The target is a bacterial cytidyltransferase-like domain-containing protein.

Target sequence: MNINDYLNDKKNRPVAVASMCADPLHHGHINIINEAKKYGNVVIGLMTDEAMEDYKRKPLIKYENRLKVIQELKSVSQVIPLNDLDFASVAKKYQFEYFLHGDDWINNVQSESRKKLIEVMRVWGGKVIDVPYTNGISSSELQKEIEFRD

Starting minibinder: SKALEDLIKLLEKGDNVTAFDLLYRLVYSDEYKNHPKSSEKEDGFEVYSIEEDGVKLTYGVKGNKIRIYEVEEIKSN

Backbone model:
């Protein structure tokens, strides 16, 4: 089902979008998804390879493989690509009711994206939710590259 | 790839992310140095394994690279 058909069906609302890189997926991402389930049907905003390279780093796992992993999670209804940190423009397009992200974005490079998103979502009463990011997850400093043996 | 397909299979069994959590720790720490090491290398990769919460991950390390070879579900009896 494409995202427009999904969002136009009233049975699928409210929608809670959770944005993430999932590179790789870990328990912190599951915690965010479980929180999003409390608000509505879960849609994952998955950062594209290009988006990650612009603000973070080269992805360890290509978008198509990260997508395959995320799509298998039972709690995920749909996945949309996020091509940059302009979450507000995506929110204007789909007018989803909730947007969730780990609370690390309050104080990092995404802080301005967060502020803009809050202001935009207010127009239709949408809410931005900061999820306690995690215990034990270290800095985003990458030390190693990953590959899967064919 | 087979390894990726096996990782996905574990998610299907109830969103078990143990294998992905292990993968994350391999990337962001030197924890692998504490894992059991095989006496055999593969294509210059030092071969390691780790078992955690019913999952066995077999992988190689060569410099800055981690190559995932195999993911197994381990019976807990």
């Amino acid at each position: 089902m494409n995202i427009n058909d999904y969002l136009n069906d009233k049975k699928n609302r409210p929608v809670a979008v959770a944005s993430m890189c999932a590179d790789p997926l870990h328990h912190g991402h599951i915690n965010i998804i479980n929180e999003a389930k409390k608000y509505g049907n879960v849609v994952i905003g998955l950062m594209t390879d290009e988006a990650m390279e612009d603000y973070k780093r080269k992805p360890l796992i290509k978008y198509e493989n990260r997508l395959k992993v995320i799509q298998e999670l039972k709690s995920v209804s749909q996945v949309i690509p996020l091509n940059d940190l302009d979450f507000a423009s995506v929110a204007k397009k789909y007018q989803f009711e909730y947007f969730l992200h780990g609370d690390d974005w309050i104080n990092n490079v995404q802080s301005e994206s967060r502020k803009k998103l809050i202001e935009v979502m207010r127009v239709w009463g949408g809410k931005v939710i900061d999820v306690p990011y995690t215990n034990g997850i270290s800095s985003s400093e990458l030390q190693k590259e990953i590959e899967f043996r064919d | 790839s087979k390894a990726l397909e096996d990782l996905i299979k574990l998610l299907e069994k109830g969103d078990n992310v143990t294998a992905f959590d292990l993968l994350y720790r391999l990337v962001y720490s030197d924890e692998y140095k504490n894992h059991p090491k095989s006496s055999e290398k593969e294509d210059g990769f030092e071969v390691y394994s780790i078992e955690e919460d019913g999952v066995k991950l077999t992988y190689g390390v060569k410099g800055n690279k981690i190559r995932i070879y195999e993911v197994e579900e381990i019976k807990s009896n």

Nothing here was measured: the structures and all effects on binding are a model's predictions.

The first mutant was E46D/I66L. Binder E46 had no steady target contact, while I66, in the third strand, lay against target K144 and made backbone hydrogen bonds with E145 and E147. The pair was predicted to impair binding severely. No reliable complex emerged, leaving these conservative changes unexplained, and the starting design remained the baseline.

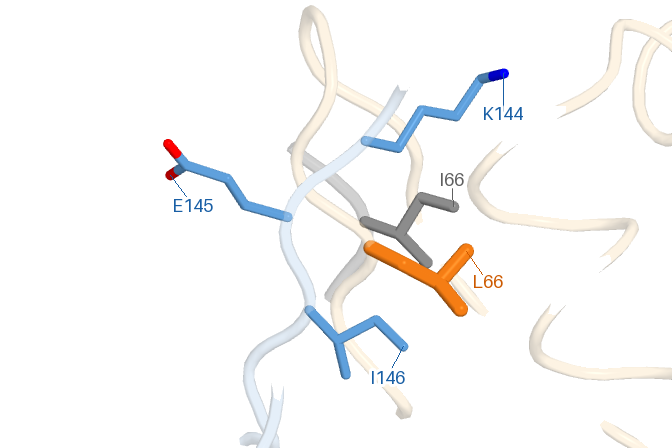
I66L overlaid on the earlier pose near target K144, E145 and I146, with the old side chain gray, the new one orange and target residues blue. Only one of the repeated predictions is pictured each time, with dashes for its possible hydrogen bonds; the discussion ignores those that don't recur across predictions.

L4K/I8V altered the first helix, where L4 touched target N65 and F148, and I8 met target K68, V69 and E72. It underperformed badly in silico and could not be placed with confidence. Adding charge and trimming a side chain may have spoiled a hydrophobic face.

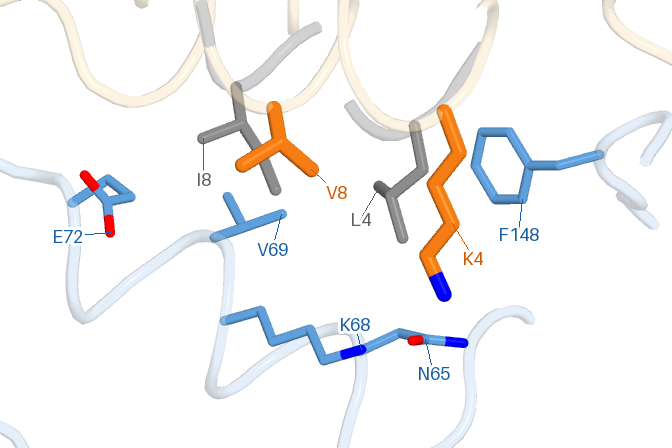
L4K and I8V overlaid on the earlier pose, with target N65, K68, V69, E72 and F148.

In E42V/Y69L, both old residues engaged target R149, E42 through a salt bridge and Y69 by resting against it. Predicted binding was far weaker, with no dependable pose. Aliphatic side chains probably suit an arginine less well than an acid and an aromatic ring do.

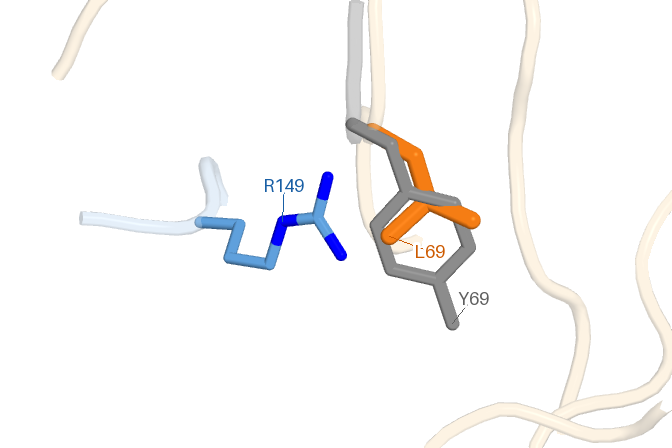
Y69L overlaid on the earlier pose beside target R149.

L26D/N64Y replaced a leucine that grazed target K144 and a loop asparagine that touched K144 and bonded to the backbone of target E145. The mutant was predicted to bind much more weakly. Its placement was uncertain, though a bulky tyrosine might disturb the loop leading into the paired strand.

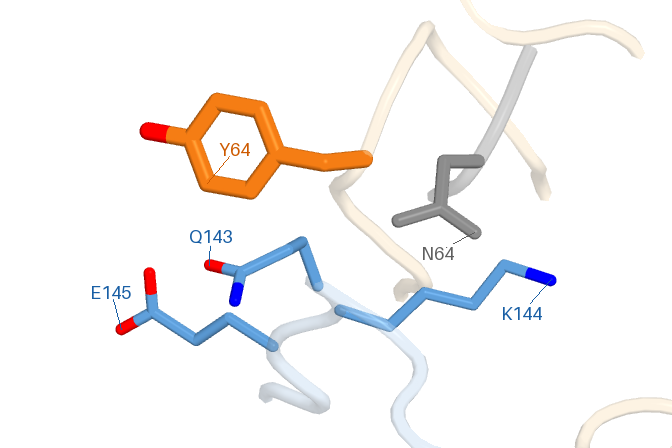
N64Y with target Q143, K144 and E145.

Next came L23A/R67L. Binder L23 sat against target P24, I146 and F148, while R67 touched target R149 and formed a salt bridge with E147. In silico, the mutant fell far below the baseline. A23 only brushed I146, and L67 touched E147, F148 and R149 without the salt bridge. Lost hydrophobic bulk and lost charge pairing could both have contributed.

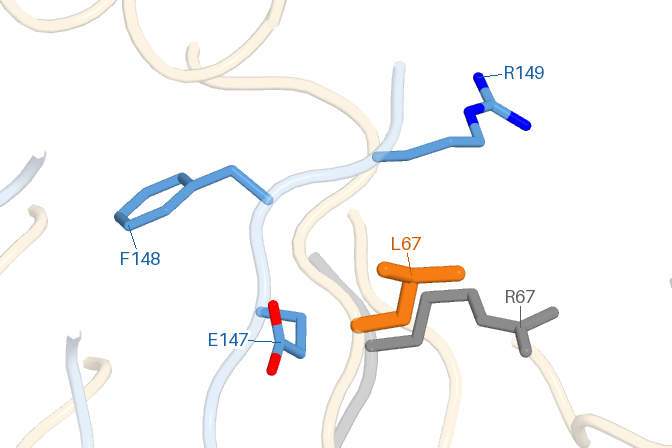
R67L with target E147, F148 and R149.

L23M/Y32L revisited that leucine and replaced Y32, which leaned on target K144. The changes were predicted to impair binding greatly, and no trustworthy pose resulted. Flexible methionine may fit less snugly than leucine, or the lysine may need its aromatic neighbor.

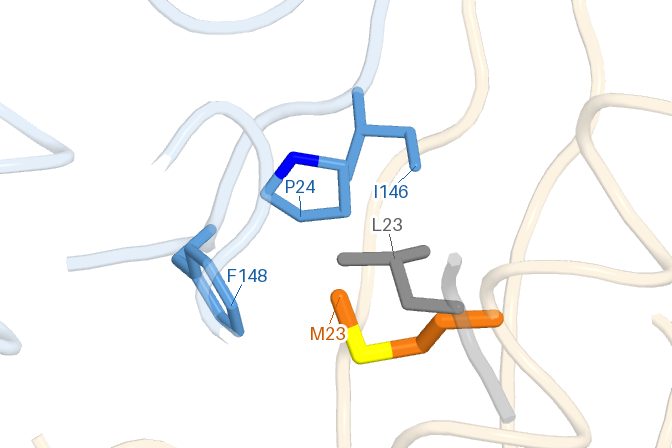
L23M with target P24, I146 and F148.

Y28W/Y69W swapped two tyrosines: Y28 hydrogen-bonded to target R57, and Y69 lay along target R149. This mutant underperformed heavily in silico, without a credible complex. Tryptophan lacks the hydroxyl, and its larger ring may have fitted poorly at either site.

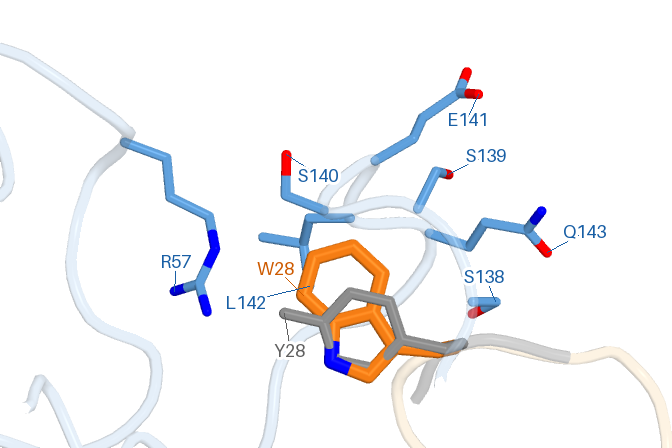
Y28W overlaid on the earlier pose, with target R57 and S138 through Q143.

V27K/E42I changed a second-helix valine touching target I146, plus the glutamate paired with target R149. Much weaker binding was predicted, and the pose was unresolved. Plausible causes were a long, charged side chain beside I146 and the removal of the salt bridge.

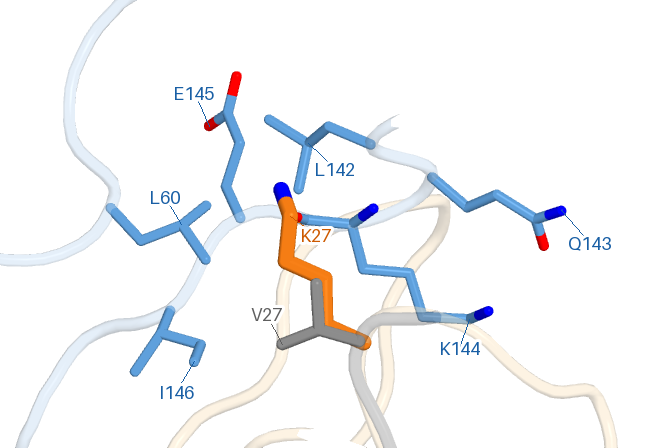
V27K overlaid on the earlier pose, with target L60 and L142 through I146.

V27A/I66L combined another change at the valine beside target I146 with the earlier swap at I66, next to target K144. It was predicted to improve binding and became the baseline. L66 kept the strand pairing, and A27 still touched I146 while gaining a backbone hydrogen bond with K144. Binder L26 also bonded to K144, Y28 bonded to the backbone of target D23, and K65 formed a salt bridge with target E145, although binder D30 lost its bridge to K144. Alanine may have let the helix settle closer, but neither change was tested alone. Evidently L66 could be tolerated, despite the first mutant's result.

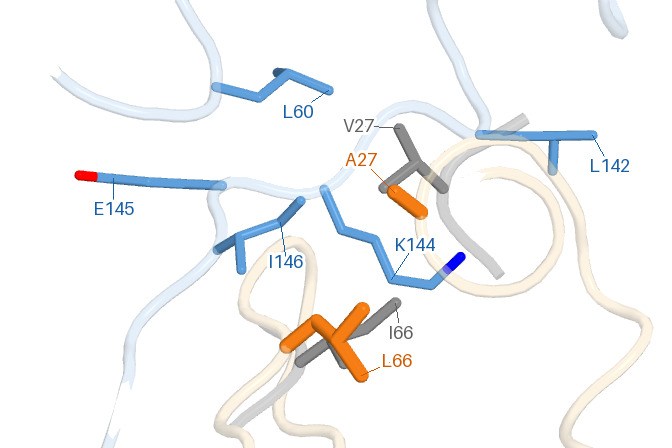
V27A and I66L with target L60, L142, K144, E145 and I146.

S29V/R67S targeted a loop serine whose backbone bonded to target K144 and the arginine paired with target E147. It was predicted to bind far more weakly than the new baseline. V29 had no steady contact, L26 lost its bond to K144, and S67 offered E147 a hydrogen bond in place of the salt bridge. New salt bridges from binder D30 and D43 apparently did not compensate.

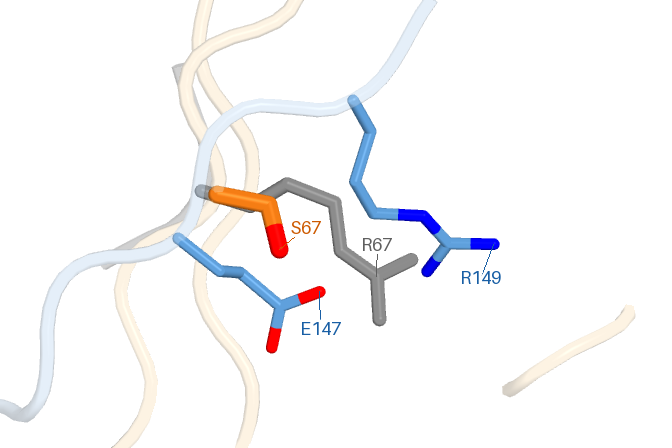
R67S with target E147 and R149.

In Y32Q/I68H, Y32 had rested on target K144, while I68 touched target F148 and paired with the backbone of E147 and R149. Predicted binding dropped sharply, with no convincing placement. Both changes made contact residues more polar, which may have weakened the hydrophobic fit around the strand.

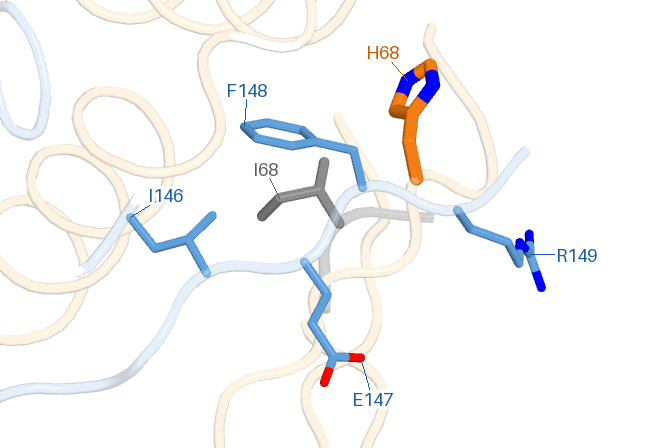
I68H overlaid on the earlier pose, with target I146 through R149.

D21P/Y69F replaced D21, which touched target H26 and hydrogen-bonded to H27, and Y69, beside target R149. The mutant did far worse in silico and gave no reliable pose. Proline could have distorted the second helix while removing those bonds, though the missing tyrosine hydroxyl may also have mattered.

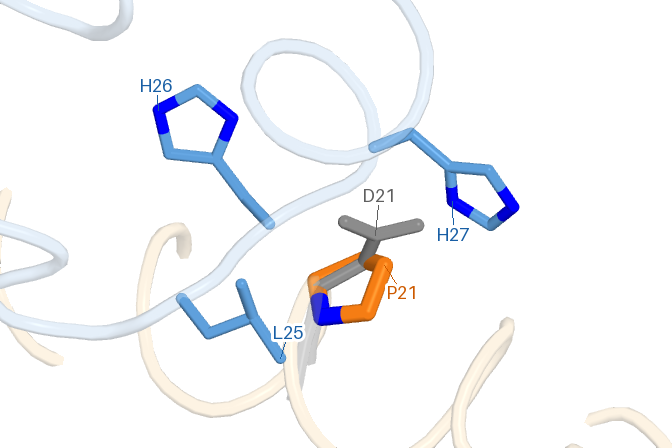
D21P overlaid on the earlier pose, with target L25, H26 and H27.

D21R/Y28A changed the same aspartate along with Y28, which bonded to target D23 and touched L60 and Q143. A large loss of binding was predicted. R21 left the histidines for target I137, and A28 made only a backbone bond to Q143. The first helix also shed contacts, suggesting that the binder shifted without these anchors.

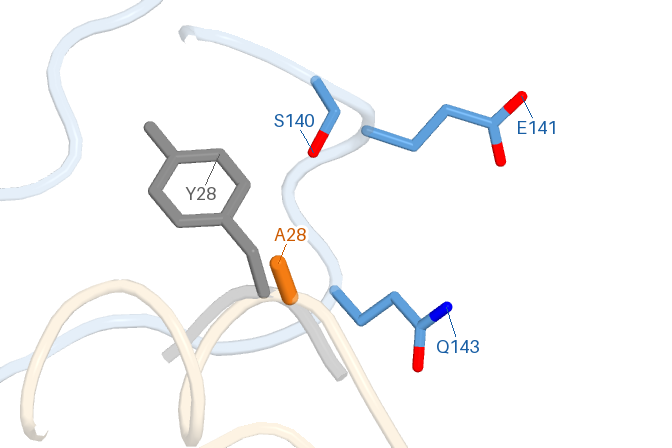
Y28A with target S140, E141 and Q143, the old binder overlaid on the new pose.

A27M/I68V involved the alanine against target K144 and I146 and the isoleucine against target F148. It underperformed the baseline by a wide margin in silico. M27 reached target P24, L60 and L142, but binder L23 lost P24 and F148, Y28 lost its bond to D23, and V68 no longer paired with R149. The methionine may have gained its contacts by displacing its neighbors.

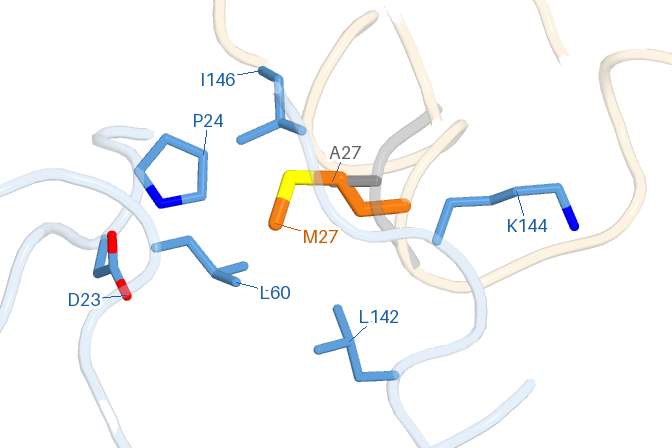
A27M with target D23, P24, L60, L142, K144 and I146.

K2A/L57M changed a lysine that skimmed target R149 and D150 and a second-strand leucine with no steady target contact. The mutant was predicted to bind more tightly and was carried forward as the baseline. A2 made a backbone hydrogen bond with R149 and touched D150, while M57 stayed out of the interface. Binder L4 also gained target K68, and Y28 bonded to target S138. Removing a positive charge near R149 may have eased the approach, but an indirect effect of M57 could not be excluded.

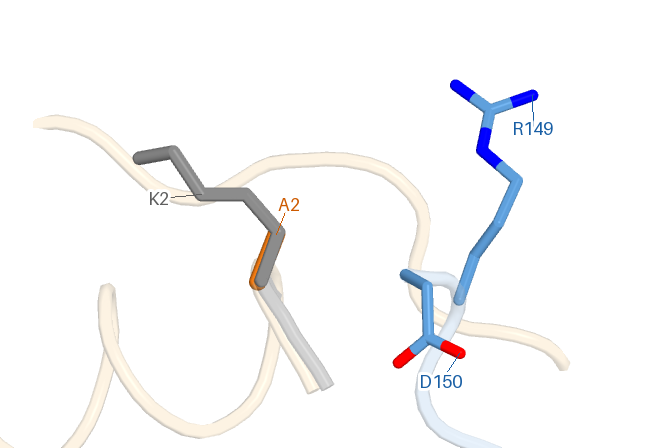
K2A with target R149 and D150.

L4I/F20K altered L4, against target N65, K68 and F148, and F20, against target L25 and V69. It was predicted to impair binding drastically, and its pose was uncertain. Lysine would be a poor match for that hydrophobic patch, and the branching of isoleucine may have added strain.

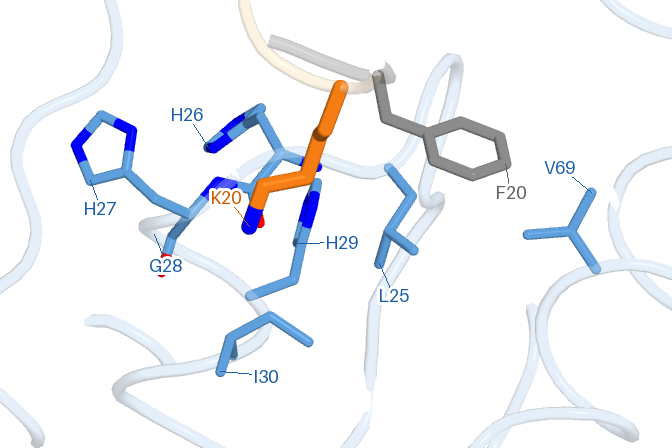
F20K overlaid on the earlier pose, with target L25 through I30 and V69.

In A3D/E12T, A3 had touched target F148 and bonded to the backbone of R149, whereas E12 only grazed target K74. Weaker binding was predicted. T12 still grazed K74, but D3 made just glancing contact, and binder L23 lost F148. A carboxylate probably sat poorly beside that aromatic ring.

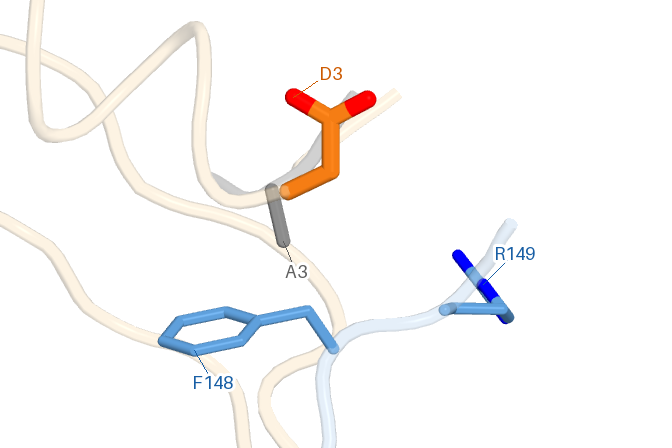
A3D with target F148 and R149.

S1T/L7Y changed two residues touching target F148, with S1 also bonding to its backbone. The mutant greatly underperformed in silico and yielded no dependable complex. Extra bulk may have crowded the phenylalanine.

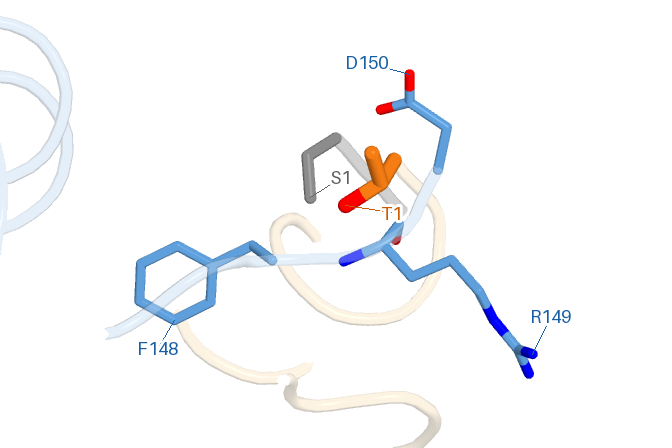
S1T overlaid on the earlier pose, with target F148, R149 and D150.

The best design therefore carried K2A/V27A/L57M/I66L. It was predicted to bind far more tightly than the starting design, with a confidently modelled interface.

Final sequence: SAALEDLIKLLEKGDNVTAFDLLYRLAYSDEYKNHPKSSEKEDGFEVYSIEEDGVKMTYGVKGNKLRIYEVEEIKSN

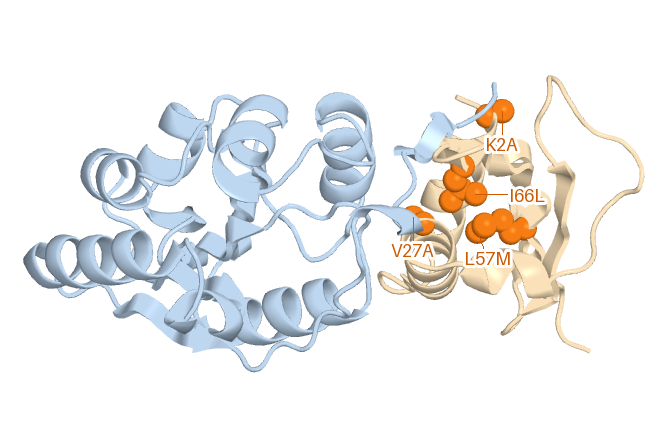
The final complex, with the target pale blue, the binder pale orange and side chains that differ from the start as orange spheres.

The predictions favor a binder that grips the target's C-terminal stretch, K144 to D150. Binder N64, L66 and I68 paired with its backbone, while A3, L4, L7, L23 and I68 surrounded target F148 with nonpolar side chains. Alanines at binder positions 2 and 27 appeared to leave room for backbone hydrogen bonds. The charged side chains of that stretch seemed best served by binder R67 at target E147, E42 and Y69 at target R149, and Y32 at target K144.

Elsewhere, the predictions favor hydrophobic I8 and F20 against target V69, with F20 also covering L25, and hydrogen bonding from binder D21 to target H27 and from Y28 to target D23 and R57. They argue against charge on the hydrophobic contacts, extra bulk at position 27 or around target F148, and giving up those polar anchors. Because every mutant carried two changes, these preferences for individual positions remain inferences.